# Side-chain swaps in a nanobody against GEV06_00765

The target was the bacterial UPF0102 protein GEV06_00765: MAADPRGTLGESGEILACRELVRHGYAILERRYRTRGGEIDIVAEHRRTIVFVEVKTRRTVSFGQPAEAVTWIKRRRLRAMARDYLSHRRLGDRACRFDVVTVLWPVGQRPTIEIIENAFEADAW

The starting nanobody, numbered sequentially along its chain: QVQLQESGGGLVQAGGSLKLSCTASGLEFSDLGMGWFRQIARKKREFVASISPDGSRINYLDSVKGRFIISRDDAKNTLYLQMNSLKPEDTAVYYCAAGYVVRYGFREDQVDYWGQGTQVTVSS

The predicted pose of the binder on its target:
């Protein structure tokens, strides 16, 4: 097969996630927001809630670990980065949540995108 | 697929004006932040101007502020750059850019789609 069946120049999982989020009424505020503890993939607003989004791109269906796509260590890091963002942008009084977007993209097949709202709880702050 | 097509480049004398256009297809134009970047020969591509999806946030490179005007017409899926008081240092290839951002600026690494570029040459 000489070319990608989709005919694209190789759209990334992050692009697909952004498109899906916007289609569902999210307004994207930031991308790849850098902190000392790492990088937040996407920060969005959805129905007046500040939403921190992690994008997970996979080639196959996850075996035995779909609910653990974001480990507890990663969750702690994401919470710390979210606090930094909210402080930096003076959004500390806003409700916030953590979503995951999964992009299942098997070789040679069309991607499947799913938005998982409230993928894990924001701890008491 | 997504296509961005620039037009309106050319040769102009210093002090003159040009208006660039960029027509988008294959996506929902109103969902995207749009912008212009330029590449001066042998230099890295630099940001010139951006406009948010709803048109409410506009940013300019300091050296073009007051001379260049970015605008968008969502009904025509078209982005514009009116360039006035052109200077020889504005000579570059100008690229249309699109991305699903932005509130706080439009960095090159946030561009999801690029046009092919149009040459602008400003003579002394």
């Amino acid at each position: 097969m000489a070319a990608d069946p989709r005919g694209t120049l190789g759209e990334s999982g992050e692009i697909l996630a952004c498109r899906e989020l916007v289609r569902h009424g999210y307004a994207i505020l930031e991308r790849r927001y850098r902190t000392r503890g790492g990088e937040i993939d996407i920060v969005a607003e959805h129905r007046r809630t500040i939403v921190f989004v992690e994008v997970k791109t996979r080639r196959t269906v996850s075996f035995g670990q779909p609910a653990e796509a974001v480990t507890w260590i990663k969750r702690r890091r994401l919470r710390a980065m979210a606090r930094d963002y909210l402080s930096h942008r003076r959004l500390g009084d806003r409700a916030c949540r953590f979503d995951v977007v999964t992009v299942l993209w098997p070789v040679g097949q069309r991607p499947t995108i799913e938005i998982i709202e409230n993928a894990f709880e924001a701890d008491a702050w | 697929q997504v296509q961005l097509q620039e037009s309106g480049g050319g040769l102009v004398q210093a002090g003159g004006s040009l208006k660039l256009s960029c027509t988008a297809s294959g996506l929902e134009f109103s969902d995207l932040g749009m912008g212009w970047f330029r590449q001066i020969a042998r230099k890295k591509r630099e940001f010139v101007a951006s406009i948010s999806p709803d048109g409410s946030r506009i940013n300019y490179l300091d050296s073009v502020k007051g001379r260049f005007i970015i605008s968008r017409d969502d009904a025509k899926n078209t982005l514009y750059l009116q360039m006035n008081s052109l200077k020889p240092e504005d000579t570059a290839v100008y690229y249309c850019a699109a991305g699903y951002v932005v509130r706080y600026g439009f960095r090159e690494d946030q561009v999801d789609y690029w046009g092919q570029g149009t040459q602008v040459t400003v003579s002394s």

All structures and binding effects here were computed with a model rather than measured.

Mutant 1 was Y100V/D109V/D112F. In the nanobody's CDR3 loop, Y100 had rested on target C18 and R19, D109 had hydrogen-bonded through its backbone to target R32, and D112 had touched target I15 and formed a salt bridge with R31. Predicted binding strength shrank sharply. No reliable pose emerged, and no single swap could be blamed.

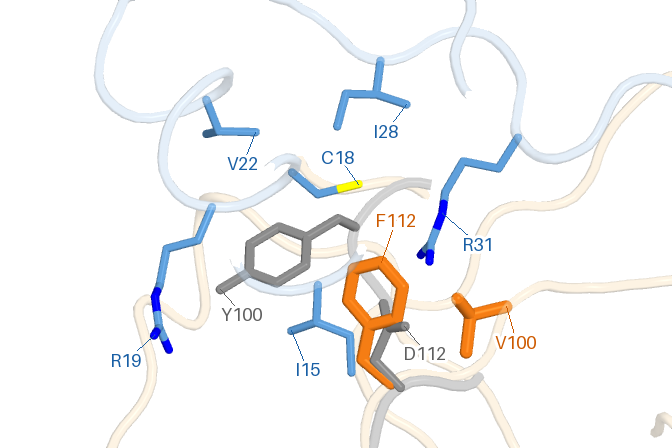
D112F and Y100V on the earlier pose near target I15, C18, R19 and R31, with old side chains gray, new ones orange and target residues blue. The close-ups each come from a single predicted structure, whose polar contacts are dashed; the description keeps to bonds found in a majority of the models.

Mutant 2, D31T/Y100V/D112G, changed Y100 and D112 again, along with D31 in CDR1, which had leaned on target V22. It seemed to bind far less strongly than the template in the model, which could not place it confidently. Both mutants so far had shortened Y100, perhaps leaving the target's helix poorly covered, but both had also removed the D112 salt bridge.

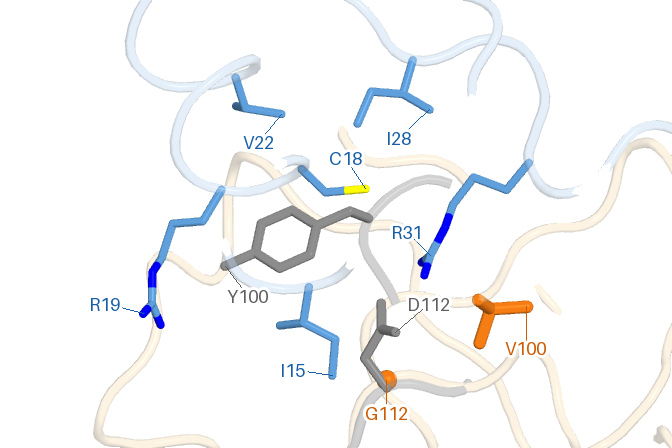
Y100V and D112G on the earlier pose near target I15, C18, R19 and R31.

Mutant 3, D109S, changed only the residue whose backbone bonded to target R32. According to the prediction, it made the binder no better or worse at holding the target. The serine merely grazed R32, suggesting that neither the acid nor that hydrogen bond was essential.

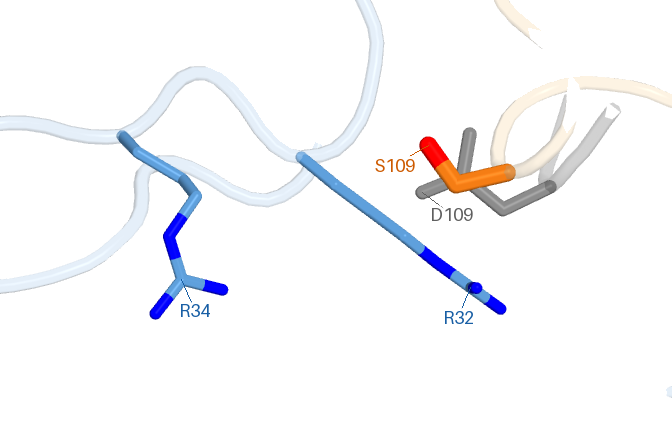
D109S beside target R32 and R34.

Mutant 4 was R103H/Y104Q/Y113E, all in CDR3. R103 had lain against target L29, Y104 against E30 and R89, and Y113 had brushed I15 and R19. Computed binding fell steeply, with no dependable pose. Trading two broad aromatic rings for polar chains may have cost packing, though the histidine could also have contributed.

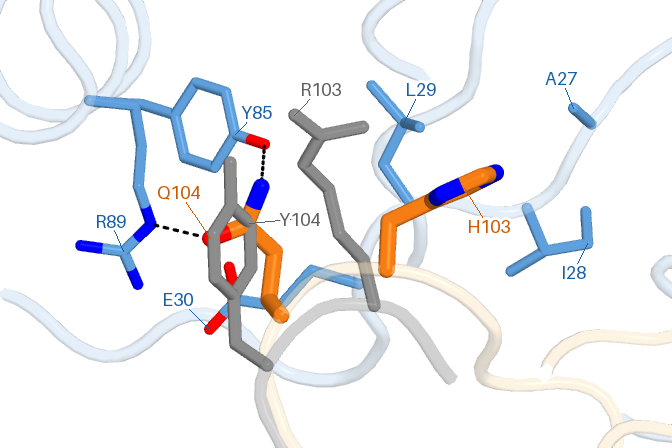
Y104Q and R103H near target L29, E30 and R89.

Mutant 5, R103I/R107N/V111A, replaced the arginine on target L29, an arginine skimming target R31 and R32, and a valine with no lasting contact. It was predicted to bind about as strongly as the template, which stayed in place. I103 still packed against L29, while N107 and A111 made no stable contact. The arginine at 103 had probably been serving mainly as a nonpolar surface.

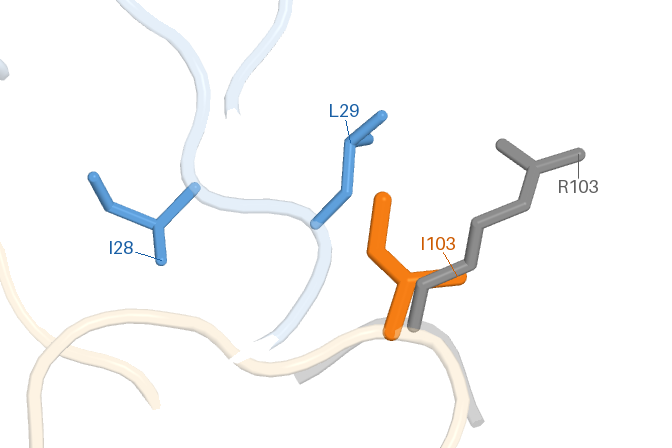
R103I beside target I28 and L29.

Mutant 6, Y100Q/Y104N/D109Y, altered the tyrosine on target C18 and R19, the tyrosine on E30 and R89, and the aspartate at R32. The model rated it much worse at holding the target and gave no trustworthy pose. Since position 109 had already tolerated a change, the two lost rings were the likelier cause.

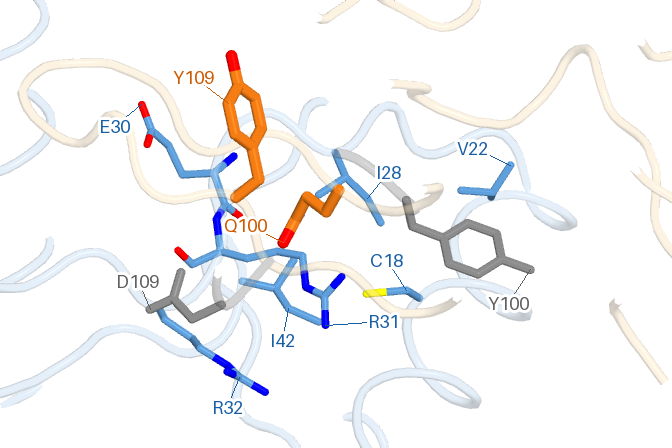
Y100Q and D109Y on the earlier pose near target C18, V22 and R32.

Mutant 7 was E28D/Q110E/D112A. The binder's E28 had no steady partner, Q110 had grazed target R31, and D112 had paired with R31 while touching I15. Predicted binding strength grew, and this became the template. The pose shifted: E110 packed against target R31 and hydrogen-bonded with it through backbone atoms, A112 kept the I15 contact, and binder V102 reached target A27. D28 remained unengaged, and binder R103 came near the like-charged target R94. The new hold on R31 plausibly outweighed the lost salt bridge, although no swap was tested alone.

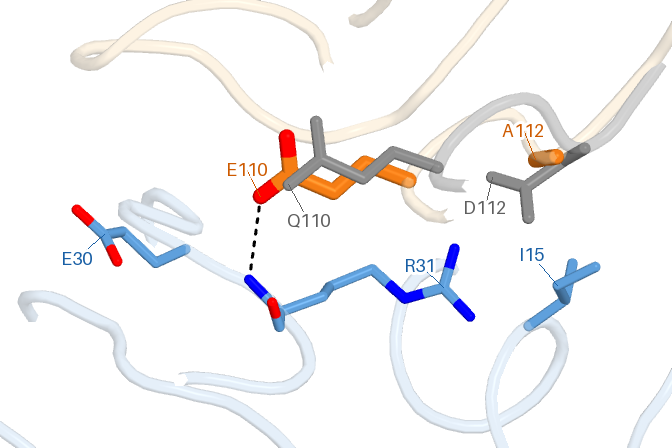
D112A and Q110E near target I15, E30 and R31.

Mutant 8 was D31L/Y100W/Y113T. Binder D31 had touched target V22, Y100 had by now spanned C18, R19, V22 and I28, and Y113 had skimmed I15 and R19. The mutant appeared to bind far less strongly in the prediction, and its placement was uncertain. Tryptophan may have been too bulky for the tyrosine's site, but either companion swap could have mattered.

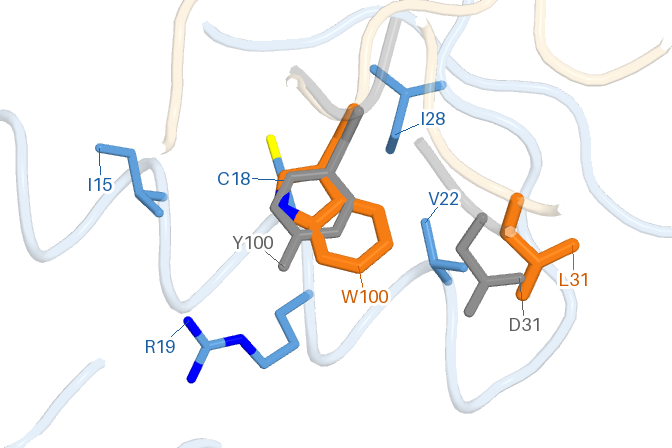
Y100W and D31L near target C18, R19, V22 and I28.

Mutant 9, Y100L/R103H/D109S, changed that same tyrosine and two charged residues. In the template, R103 had touched target L29 and formed a salt bridge with E45 despite the nearby R94, while D109 had paired with target R34. According to the prediction, the binder became much worse at holding the target. With no convincing pose, the loss of the ring could not be separated from that of the salt bridges.

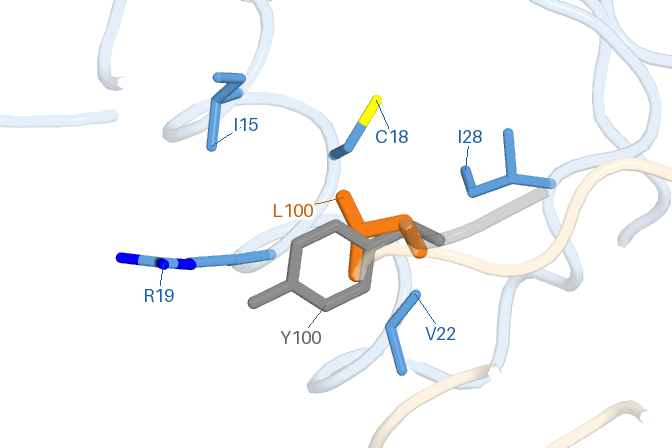
Y100L among target I15, C18, R19, V22 and I28.

Mutant 10, L32N, replaced a CDR1 leucine that had no consistent contact with the target. Expected binding dropped sharply, and the model found no reliable pose. The contacts did not explain this, though an indirect effect on loop shape was possible.

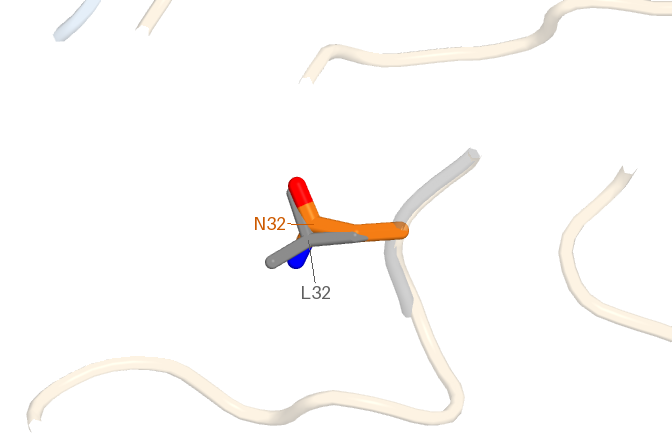
L32N on the earlier pose, with no target residue close enough to draw.

Mutant 11, G99S, changed a glycine just before Y100 that also had no regular target contact. It was predicted to bind far more strongly and became the template. S99 itself stayed off the target, but binder R107 gained a salt bridge with target E30, and binder R103 no longer sat near target R94. Serine allows fewer backbone shapes than glycine, so it may have settled CDR3 into a better fit.

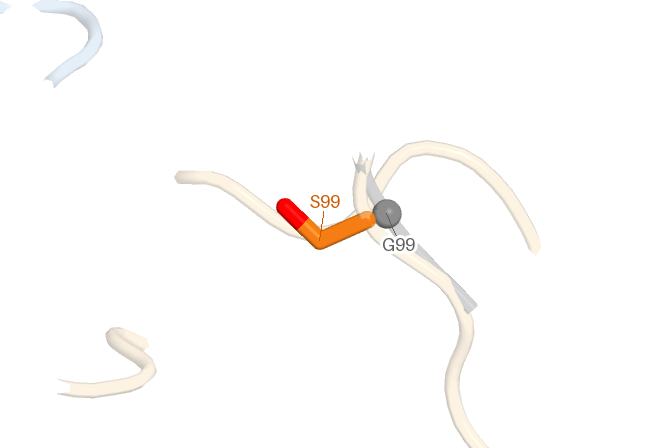
G99S, with no target residue within drawing range.

Mutant 12 was Y100S/R107K/D109V. Y100 had covered target C18, R19 and V22, R107 had paired with E30 and hydrogen-bonded to the backbone of R31 and R32, and D109 had brushed those two arginines. The model judged it far worse at holding the target, without a confident placement. Serine could hardly fill a tyrosine's space, and lysine, though still positive, offers fewer hydrogen bonds than arginine, so either may have hurt.

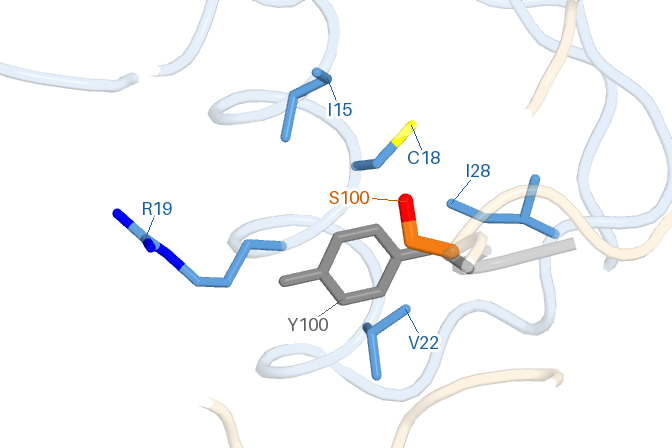
Y100S on the earlier pose near target C18, R19 and V22.

Mutant 13, Y100L/Y104D/A112D, changed the residues lying on target C18, R19 and V22, on L29 and R89, and on I15, respectively. Predicted binding strength shrank greatly, and no dependable pose remained. Both rings were gone, and an aspartate at 104 might also have been repelled by target E30.

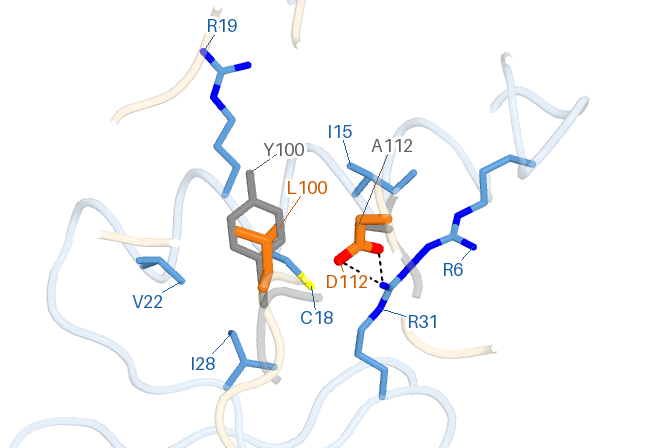
Y100L and A112D near target I15, C18, R19, V22 and R31.

Mutant 14 was R103K/R107I/A112V. R103 had contacted target L29 and E45, R107 had bonded to E30 and the neighboring backbone, and A112 had sat on I15. In the model it bound far less strongly than the template, with an uncertain pose. Isoleucine could not supply the polar bonds R107 had been making since G99S, and valine may have crowded I15.

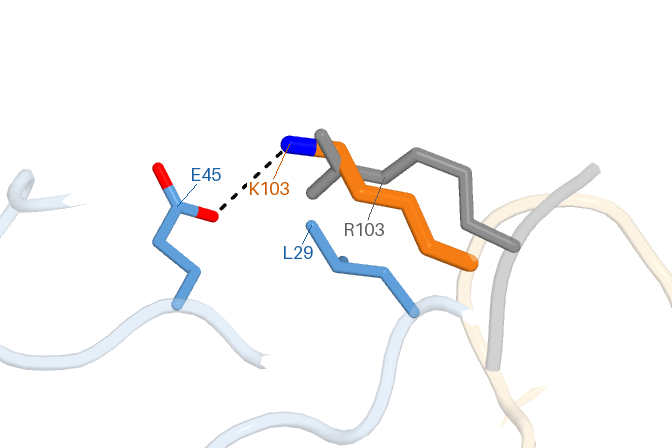
R103K beside target L29 and E45.

Mutant 15, L32N/G33A/D109Y, changed two CDR1 residues lacking steady contacts and the aspartate grazing target R31 and R32. According to the prediction, it made the binder better at holding the target, and it became the template. Y109 packed against target R32, a good partner for an aromatic ring, while N32 and A33 stayed unengaged. The gain came despite binder V102 leaving target A27, and binder R107 losing its backbone bonds and approaching the like-charged target R89. L32N had fared badly alone, so its effect apparently depended on context, perhaps on A33 or S99.

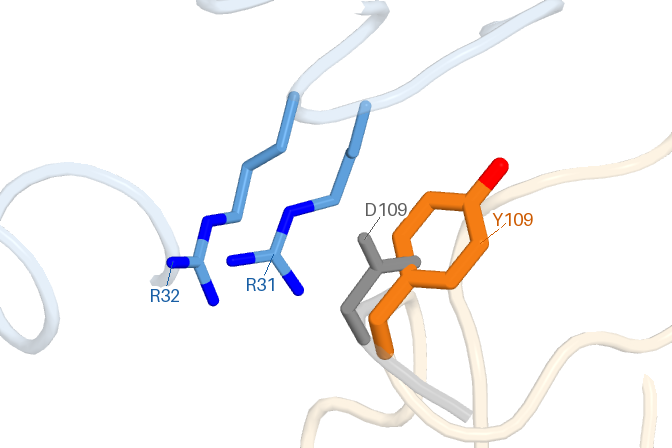
D109Y beside target R31 and R32.

Mutant 16, Y104L, replaced the ring lying against target E30 and R89. Computed binding strength shrank, and the template was kept. L104 found no stable contact and the pose moved. Binder R103 gained a hydrogen bond to the backbone of target L29, but R107 lost its salt bridge with target E30, and E110 lost a backbone hydrogen bond with R31. The tyrosine probably helped position the surrounding loop.

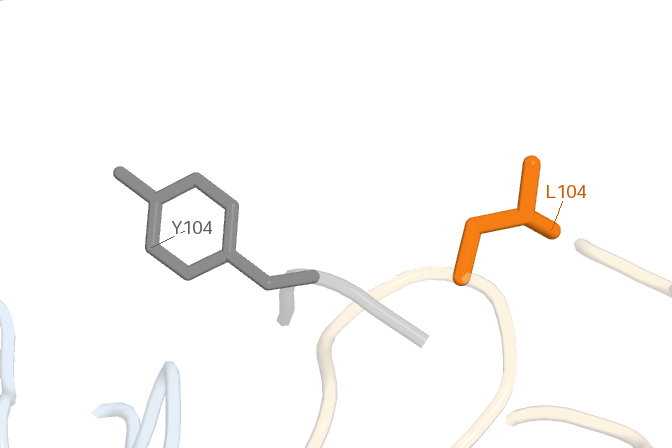
Y104L, with the old binder laid onto the new pose and no target residue close enough to draw.

The best design was mutant 15, carrying E28D/L32N/G33A/G99S/D109Y/Q110E/D112A. It had a confidently modelled interface and was predicted to bind far better than the start: QVQLQESGGGLVQAGGSLKLSCTASGLDFSDNAMGWFRQIARKKREFVASISPDGSRINYLDSVKGRFIISRDDAKNTLYLQMNSLKPEDTAVYYCAASYVVRYGFREYEVAYWGQGTQVTVSS

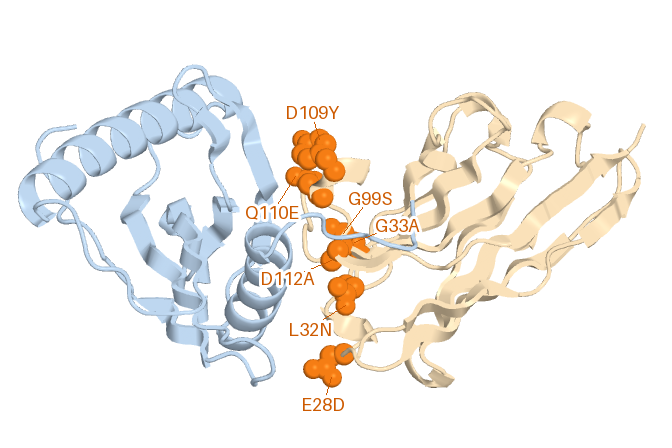
The final complex, with the target pale blue, the binder pale orange and side chains that differ from the start as orange spheres.

Against this target, the predictions favored a CDR3 covering both the I15–V22 helix and the I28–R32 strand. On the helix, that meant tyrosine at binder position 100, with A112 and Y113 on target I15 and D31 on target V22. Every mutant that replaced Y100 fared far worse, although each carried other swaps too.

Along the strand, binder V101 packed on target E30 and R31, and V102 made a backbone hydrogen bond with I28. The predictions favored nonpolar surface at 103 against target L29, tyrosine at 104 against E30 and R89, arginine at 107 to pair with E30, and glutamate at 110 against R31. Position 109 was more permissive, with tyrosine adding a contact to target R32. Serine at 99 gave the clearest single gain without touching the target.

The predictions argued against giving up either tyrosine at 100 or 104 and, more tentatively, against enlarging A112 or replacing R107 once its salt bridge had formed. They also cautioned against treating positions such as binder 32 as free to change merely because they make no contact.